Minibinder design against a Methanohalobium dinitrogenase iron-molybdenum cofactor biosynthesis protein

The target is the dinitrogenase iron-molybdenum cofactor biosynthesis protein from Methanohalobium, or possibly one domain of it.

Target sequence: MIIGITAKGKNLDEPLDPRFGRSQYIVLADSESMEFEVFENPGESAPGGAGIKAAQAIVDKDIDALITGNVGPNAFSVLSKANINVYTGASGTIRKAIDDFKAGLLDEPDAPTVKAHNGMNR

Starting minibinder sequence: HFSPALQISFLQLQRAFLDDDAPTYRAEQRELVPGFTPEERAINKRFIALFVRYALEEGEEIGAMSREEKAARYRALRERVMAEIAAQ

The predicted pose of the binder on its target:
């Protein structure tokens, strides 16, 4: 499946960026082959509405799941209406986040994780 | 041009925006999408991407409308996106 990951760098050994709206990059990875591509997150430079801009870009990429650290309520609503499964609480490298996803170790919240992500579990 | 299942799916998204009800929409899609052909699945994803883009671009304007005005506007967006896809 194709997974989106918010990223601080351009390869799988770079850190995941826990910020959804303001991350610098978004990595698109095939979870089976680990082949990937990267694009700049349009939310990072947005004058306002960074989460909505990032969510729109994700929706346009036709992905199945998004891995990130945190997601705000407006972005979460958009991703949910786009039928994209959101996984939060990831940390470490992008590769570790994909491995954790494949191992079933990441949380899939049914609510946004703004500021209280450690306590908004499910 | 669009199968009955696709037309139902497009209306589910329209309603999700009108009612601001993503959980119901996700449950409805979970029931409907597994029955799609690969072509239907691709069309459904294209519709979602376009509809969401246009709804967000108009979001401040639509947010100020009455419910009846919102319903008419989201219906117009659905029809616009359907026409755009059909022209491809």
């Amino acid at each position: 499946m194709i997974i989106g990951i918010t990223a601080k760098g351009k390869n799988l050994d770079e850190p995941l960026d826990p910020r959804f709206g303001r991350s610098q990059y978004i990595v698109l990875a095939d979870s089976e082959s680990m082949e990937f591509e990267v694009f700049e997150n349009p939310g990072e430079s947005a004058p306002g509405g960074a989460g909505i801009k990032a969510a729109q870009a994700i929706v346009d990429k036709d992905i199945d799941a998004l891995i990130t650290g945190n997601v705000g309520p407006n972005a979460f609503s958009v991703l949910s209406k786009a039928n994209i499964n959101v996984y939060t609480g990831a940390s470490g490298t992008i590769r570790k986040a994909i491995d954790d996803f494949k191992a079933g170790l990441l949380d899939e919240p049914d609510a946004p994780t703004v500021k209280a992500h450690n306590g908004m579990n499910r | 041009h669009f199968s009955p299942a696709l037309q139902i799916s497009f209306l589910q998204l329209q309603r999700a925006f009108l009612d601001d009800d993503a959980p119901t929409y996700r449950a409805e899609q979970r029931e409907l999408v597994p029955g799609f052909t690969p072509e239907e699945r691709a069309i459904n994803k294209r519709f979602i991407a376009l509809f969401v883009r246009y709804a967000l671009e108009e979001g401040e304007e639509i947010g100020a409308m009455s419910r009846e005005e919102k319903a008419a506007r989201y219906r117009a967006l659905r029809e616009r996106v359907m026409a755009e896809i059909a022209a491809q």

All structures and effects on binding described here come from computation, and none has been measured.

The predicted outcome for Arg26His, compared with the starting design, is a large loss of binding. Arg26, in the binder's second helix, rests against target Ser80, hydrogen bonds to Asn85 and the Ile84 backbone, and forms a salt bridge with Glu108. Histidine is shorter and mostly uncharged, so it probably cannot span these partners. The variant has no reliably modelled complex, and the starting design remains the parent sequence.

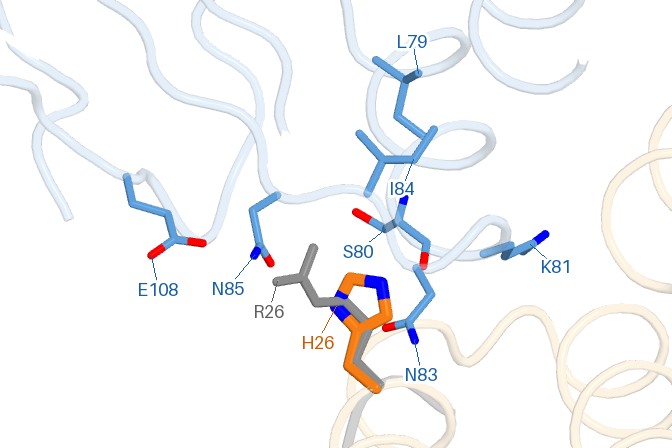
Arg26His overlaid on the parent's pose near target Ser80, Ile84, Asn85 and Glu108, with the old side chain gray, the new one orange and target residues blue. Each close-up shows one of several predicted models, with close polar atoms joined by dashes; the text counts only contacts that most of the models share.

If Ile48Trp is made, binding is likely to be much poorer. Ile48, in the binder's third helix, lies against target Ala82. The variant cannot be placed on the target with confidence, and a plausible reading is that the bulky indole does not fit where isoleucine meets this small residue. Ile48 stays.

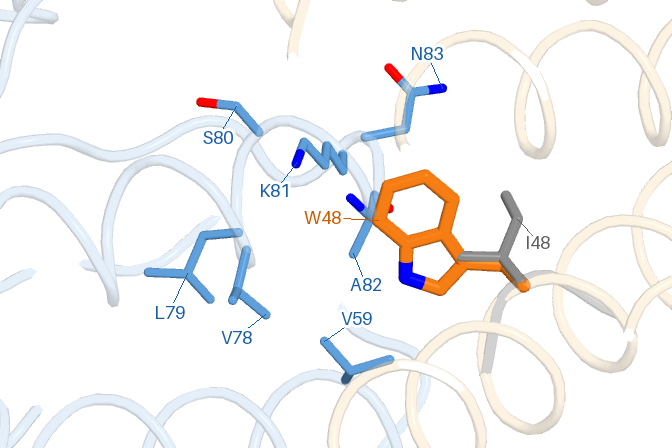
Ile48Trp overlaid on the parent's pose, with target Val59, Val78, Ala82 and Asn83.

With Phe17Leu, predicted binding is greatly diminished. Phe17, in the binder's first helix, packs against target Lys81, which also forms a salt bridge with binder Asp20. An aromatic face suits both the hydrocarbon stem and the positive tip of a lysine. Leucine keeps the hydrophobicity without the ring, which may be why no convincing binding arrangement emerges. The mutation is dropped.

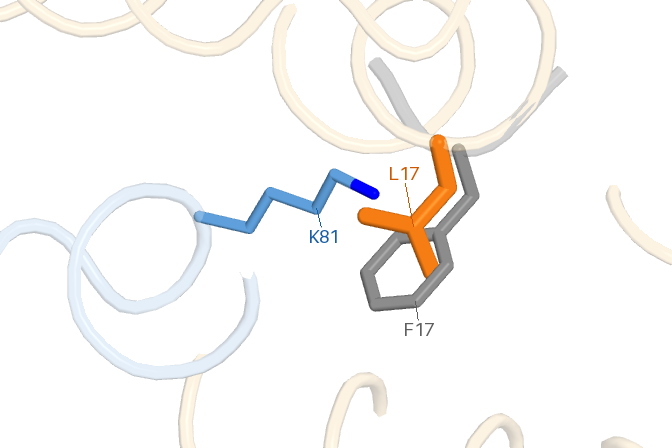
Phe17Leu beside target Lys81.

The expected consequence of Pro23Arg is strengthened binding. Neither residue makes a persistent contact with the target from this position in the binder's second helix, so the contacts do not explain the gain. An effect on the helix itself or on long-range electrostatics is possible. This variant becomes the parent sequence.

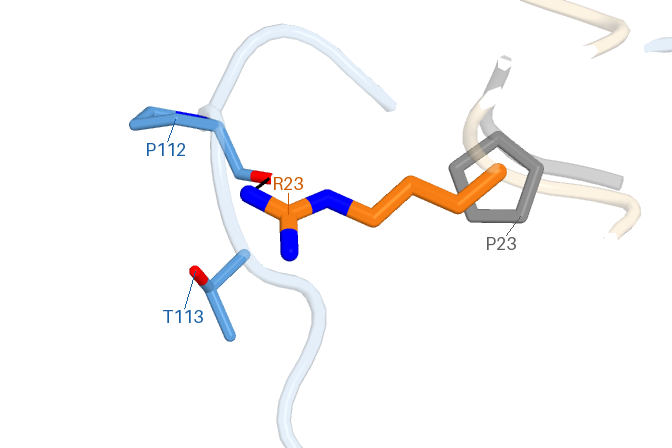
Pro23Arg with target Pro112 and Thr113.

The Arg26Leu variant is dropped, as it is predicted to bind far worse. In the current parent, binder Arg26 still touches target Ser80 and hydrogen bonds to Ile84 and Asn85, although the Glu108 salt bridge is absent. Leucine could replace some of the packing, but its side chain cannot hydrogen bond, and the modelled complex becomes unreliable. This suggests that arginine's polar tip matters even without the salt bridge.

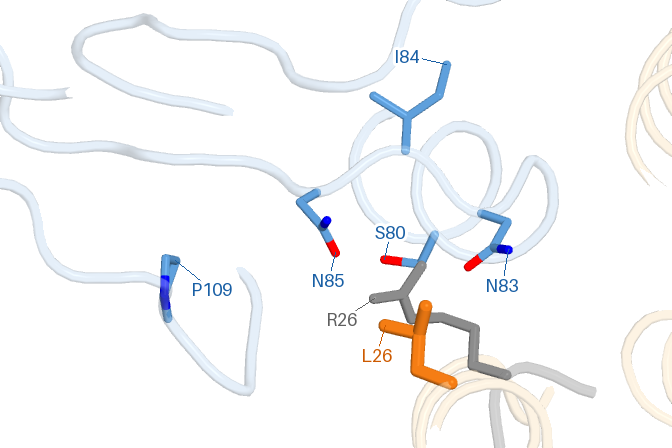
Arg26Leu with target Ser80, Asn83, Ile84 and Asn85.

For Ala16Asp, the computed result against the parent sequence is a large loss. Ala16, in the binder's first helix, only grazes target Lys81. An acid near a lysine might seem attractive, but the variant finds no dependable position on the target. So marginal a contact explains little; aspartate's low helix propensity may unsettle the segment carrying Phe17 and Asp20. Alanine is retained.

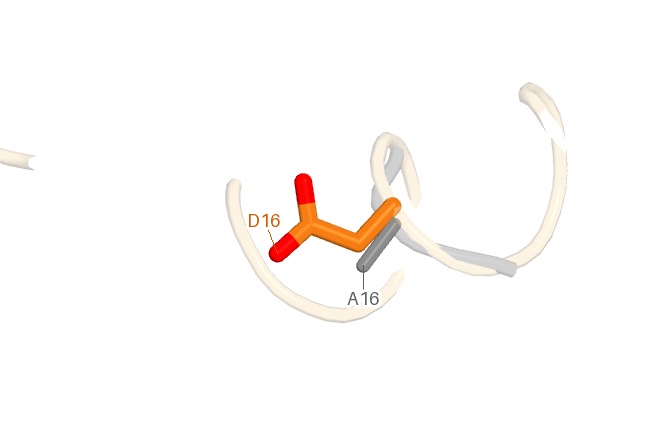
Ala16Asp overlaid on the parent's pose, with no target residue near enough to be drawn.

With Leu56Met in place, binding is likely to be poorer. Leu56, in the binder's third helix, packs against target Ile52, Gln56 and Val78, a largely nonpolar patch. Methionine touches the same residues, so no lost partner accounts for the decline. Its flexible, unbranched chain may fit less snugly than leucine, which stays.

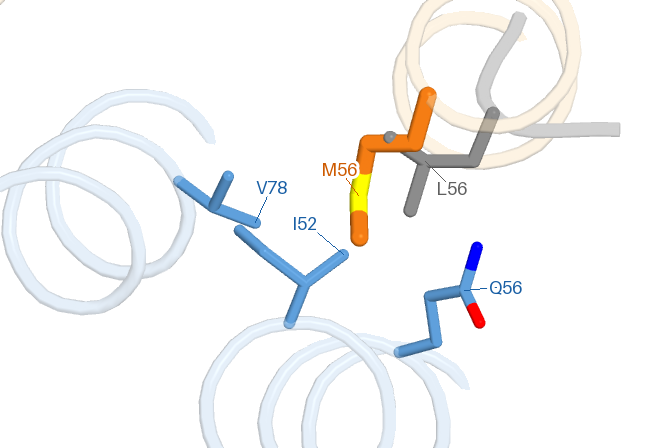
Leu56Met against target Ile52, Gln56 and Val78.

Tyr25Phe is predicted to enhance binding. Tyr25, in the binder's second helix, lies against target Lys81. Phenylalanine keeps that contact and adds one with Asn83, in the loop following the target's helix. The tyrosine hydroxyl has no hydrogen bond with the target to lose, and removing it may let the ring settle closer. Phe25 joins Arg23 in the parent sequence.

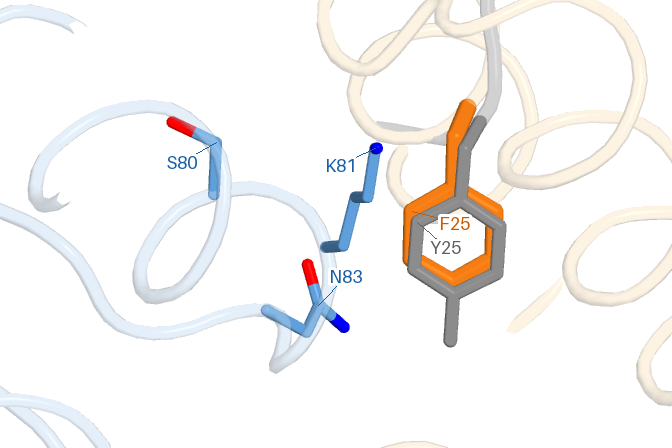
Tyr25Phe with target Ser80, Lys81 and Asn83.

The modelled consequence of Leu13Pro is stronger binding. Leu13, in the binder's first helix, packs against target Lys81, whereas proline has no lasting contact with the target. Binder Arg26 also loses its packing against target Asn85, though it still hydrogen bonds there. These changes do not explain the gain, and proline usually disrupts a helix, so the result is a poor basis for a general rule. Pro13 is carried forward.

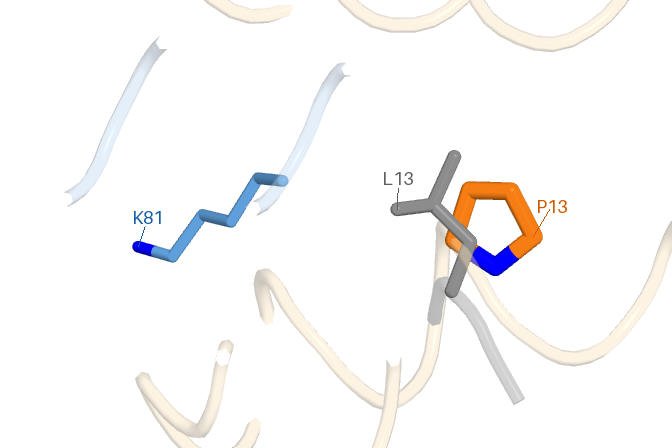
Leu13Pro near target Lys81.

The Arg26Ile variant is expected to bind much worse and is discarded. Binder Arg26 now rests on target Ser80 and hydrogen bonds to Asn83 and Asn85. Isoleucine is short, branched and nonpolar, and gives no trustworthy model of the complex. With histidine and leucine also faring badly, the position appears to need long reach together with hydrogen bond donors.

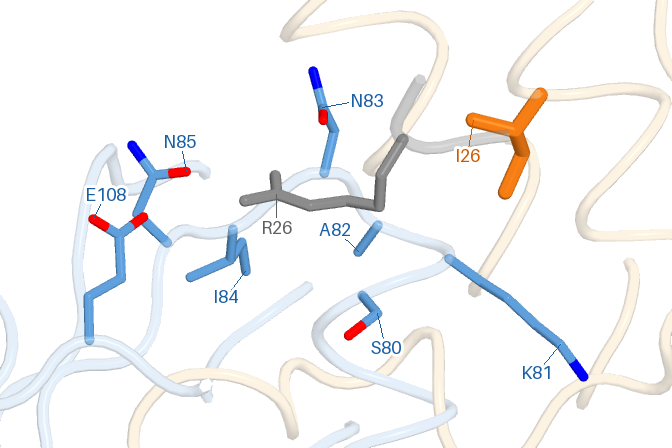
Arg26Ile overlaid on the parent's pose, with target Ser80, Asn83, Asn85 and Glu108.

Relative to the parent sequence, the predicted outcome for Leu56Lys is a large loss. Binder Leu56 here packs against target Gln56 and Val78, and lysine keeps only the Val78 contact. It also brings a charge to a nonpolar surface without gaining a salt bridge. Together with the smaller loss for methionine, this suggests that both hydrophobicity and shape count. Leu56 is kept.

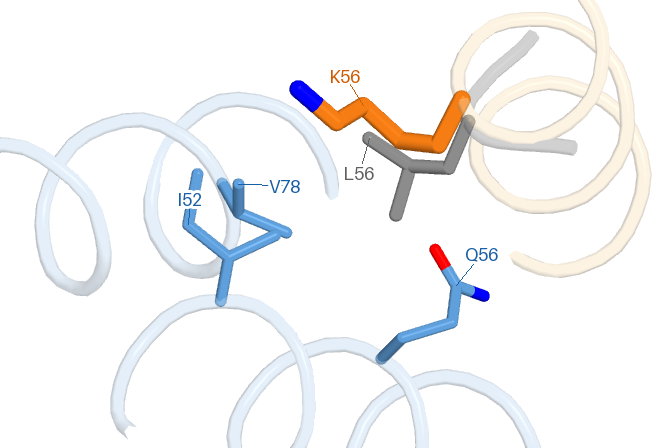
Leu56Lys with target Ile52, Gln56 and Val78.

If Phe25His is introduced, binding is likely to be far poorer. Binder Phe25 packs against target Lys81 and Asn83. Histidine stays on Lys81 and hydrogen bonds to its backbone, but loses Asn83. Nearby, binder Arg26 gives up its hydrogen bond to target Asn85, while binder Arg30 gains one there, along with a salt bridge to target Glu108. The new polar contacts apparently do not make up for what is lost. Since phenylalanine also outperforms tyrosine, a fully nonpolar ring seems to suit this site, and Phe25 remains.

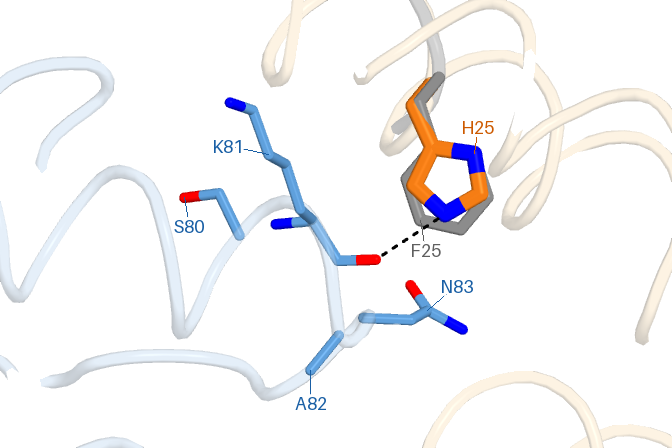
Phe25His with target Ser80, Lys81, Ala82 and Asn83.

Lys45Ile sharply diminishes predicted binding. Lys45, in the binder's third helix, forms a salt bridge with Asp64 in an acidic loop of the target. Isoleucine merely touches Asp62 in the same loop. Trading a charge pair for hydrocarbon next to a carboxylate is the probable cost, and the parent sequence keeps its lysine.

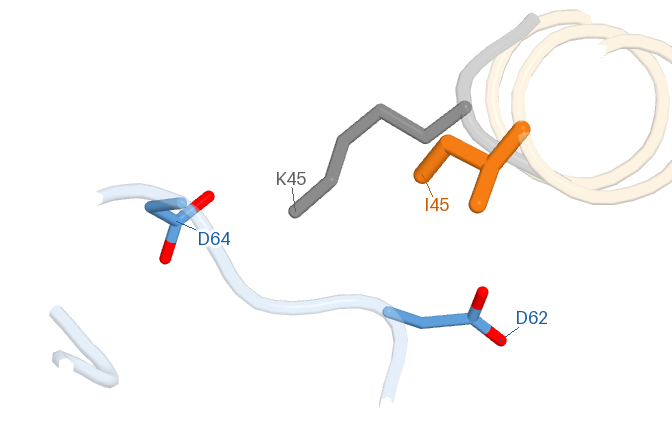
Lys45Ile beside target Asp62 and Asp64.

The computed consequence of Ala49Glu is greatly weakened binding. Ala49, one helical turn from Lys45 in the binder, makes only a glancing contact with target Val59. Glutamate reaches far enough to touch target Asp62, bringing two negative charges close together. Their repulsion is the likely cause of the loss, and the mutation is not kept.

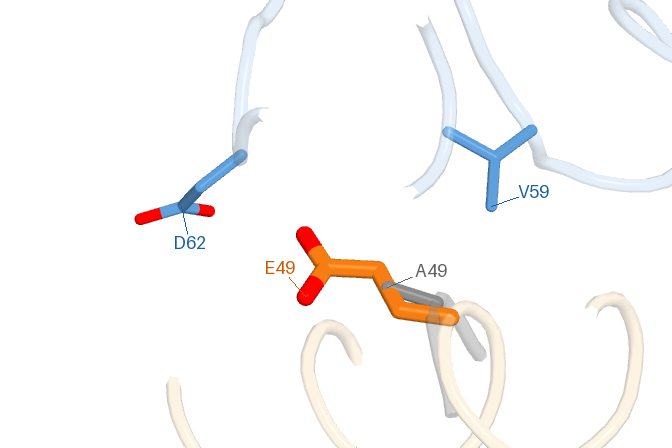
Ala49Glu with target Val59 and Asp62.

The Ala49Arg variant is predicted to bind better and becomes the parent sequence. Where alanine just brushes target Val59, arginine packs against Val59 and Ile84, hydrogen bonds to the backbones of Lys61, Ile63 and Ala82, and forms a salt bridge with Asp64. Binder Ala22 loses its contact with target Ser80, apparently an affordable price. Arginine's hydrocarbon stem suits the nonpolar side chains, while its guanidinium group complements backbone carbonyls and the aspartate. The contrast with glutamate suggests that a long side chain helps here when its charge matches the acidic loop.

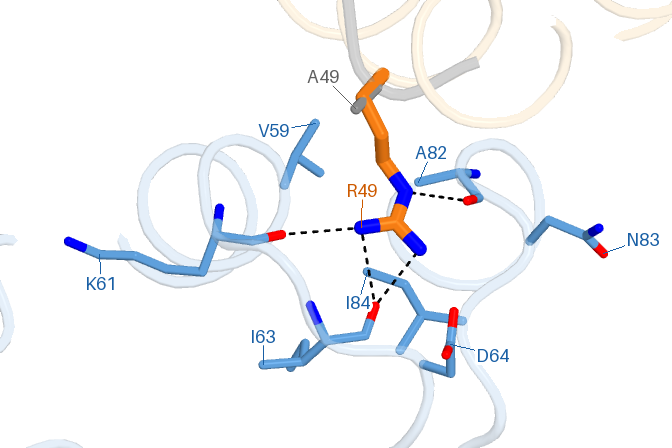
Ala49Arg among target Val59, Lys61, Ile63, Asp64, Ala82 and Ile84.

The predicted outcome for Gln29Met, set against the parent sequence, is a wash. Gln29, in the binder's second helix, packs against target Asn83, and methionine does the same. The two side chains are similar in length, so this contact may depend more on size than on polarity. With no clear gain, Gln29 stays.

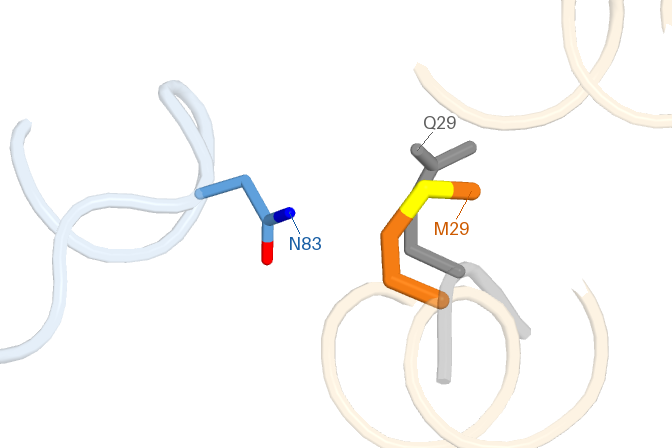
Gln29Met beside target Asn83.

The best design overall carries Leu13Pro, Pro23Arg, Tyr25Phe and Ala49Arg. It is predicted to bind far better than the starting design, and its interface is modelled with confidence.

Final sequence: HFSPALQISFLQPQRAFLDDDARTFRAEQRELVPGFTPEERAINKRFIRLFVRYALEEGEEIGAMSREEKAARYRALRERVMAEIAAQ

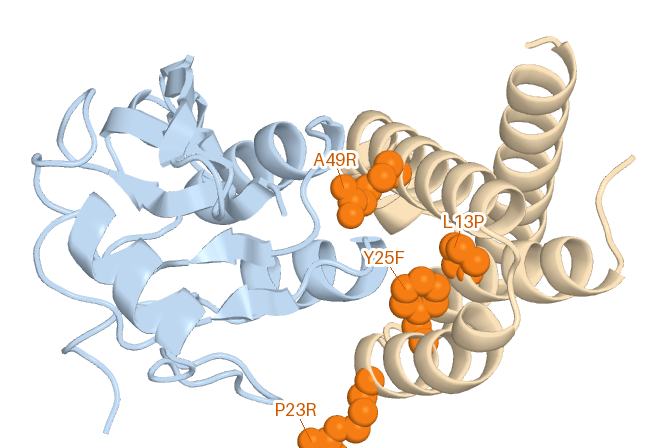
The whole final complex, with the target pale blue, the binder pale orange and the side chains that differ from the start as orange spheres.

The predictions favor a binder that surrounds target Lys81 with aromatic rings, supplied by Phe17 and Phe25, with Asp20 providing a salt bridge and Ala22 additional packing. Alongside these, binder position 26 calls for a long hydrogen bond donor, arginine, to reach target Asn83 and Asn85. The target's acidic loop, with Asp62 and Asp64, favors positive charge from binder Lys45 and Arg49, the latter also engaging the target's backbone. The surface around target Gln56, Val59, Val78 and Ala82 is met by medium-sized, branched hydrophobic residues, namely binder Ile48, Val52 and Leu56, although Val52 is untested. Binder position 29 accepts glutamine or methionine, and Pro13 and Arg23 are favored for reasons the contacts do not reveal.

The same predictions argue against shorter or nonpolar side chains at binder position 26, leucine at 17, polar rings at 25 and aspartate at 16. Along the third helix, they disfavor a hydrophobic replacement at 45, tryptophan's bulk at 48, negative charge at 49, and lysine or, to a lesser degree, methionine at 56.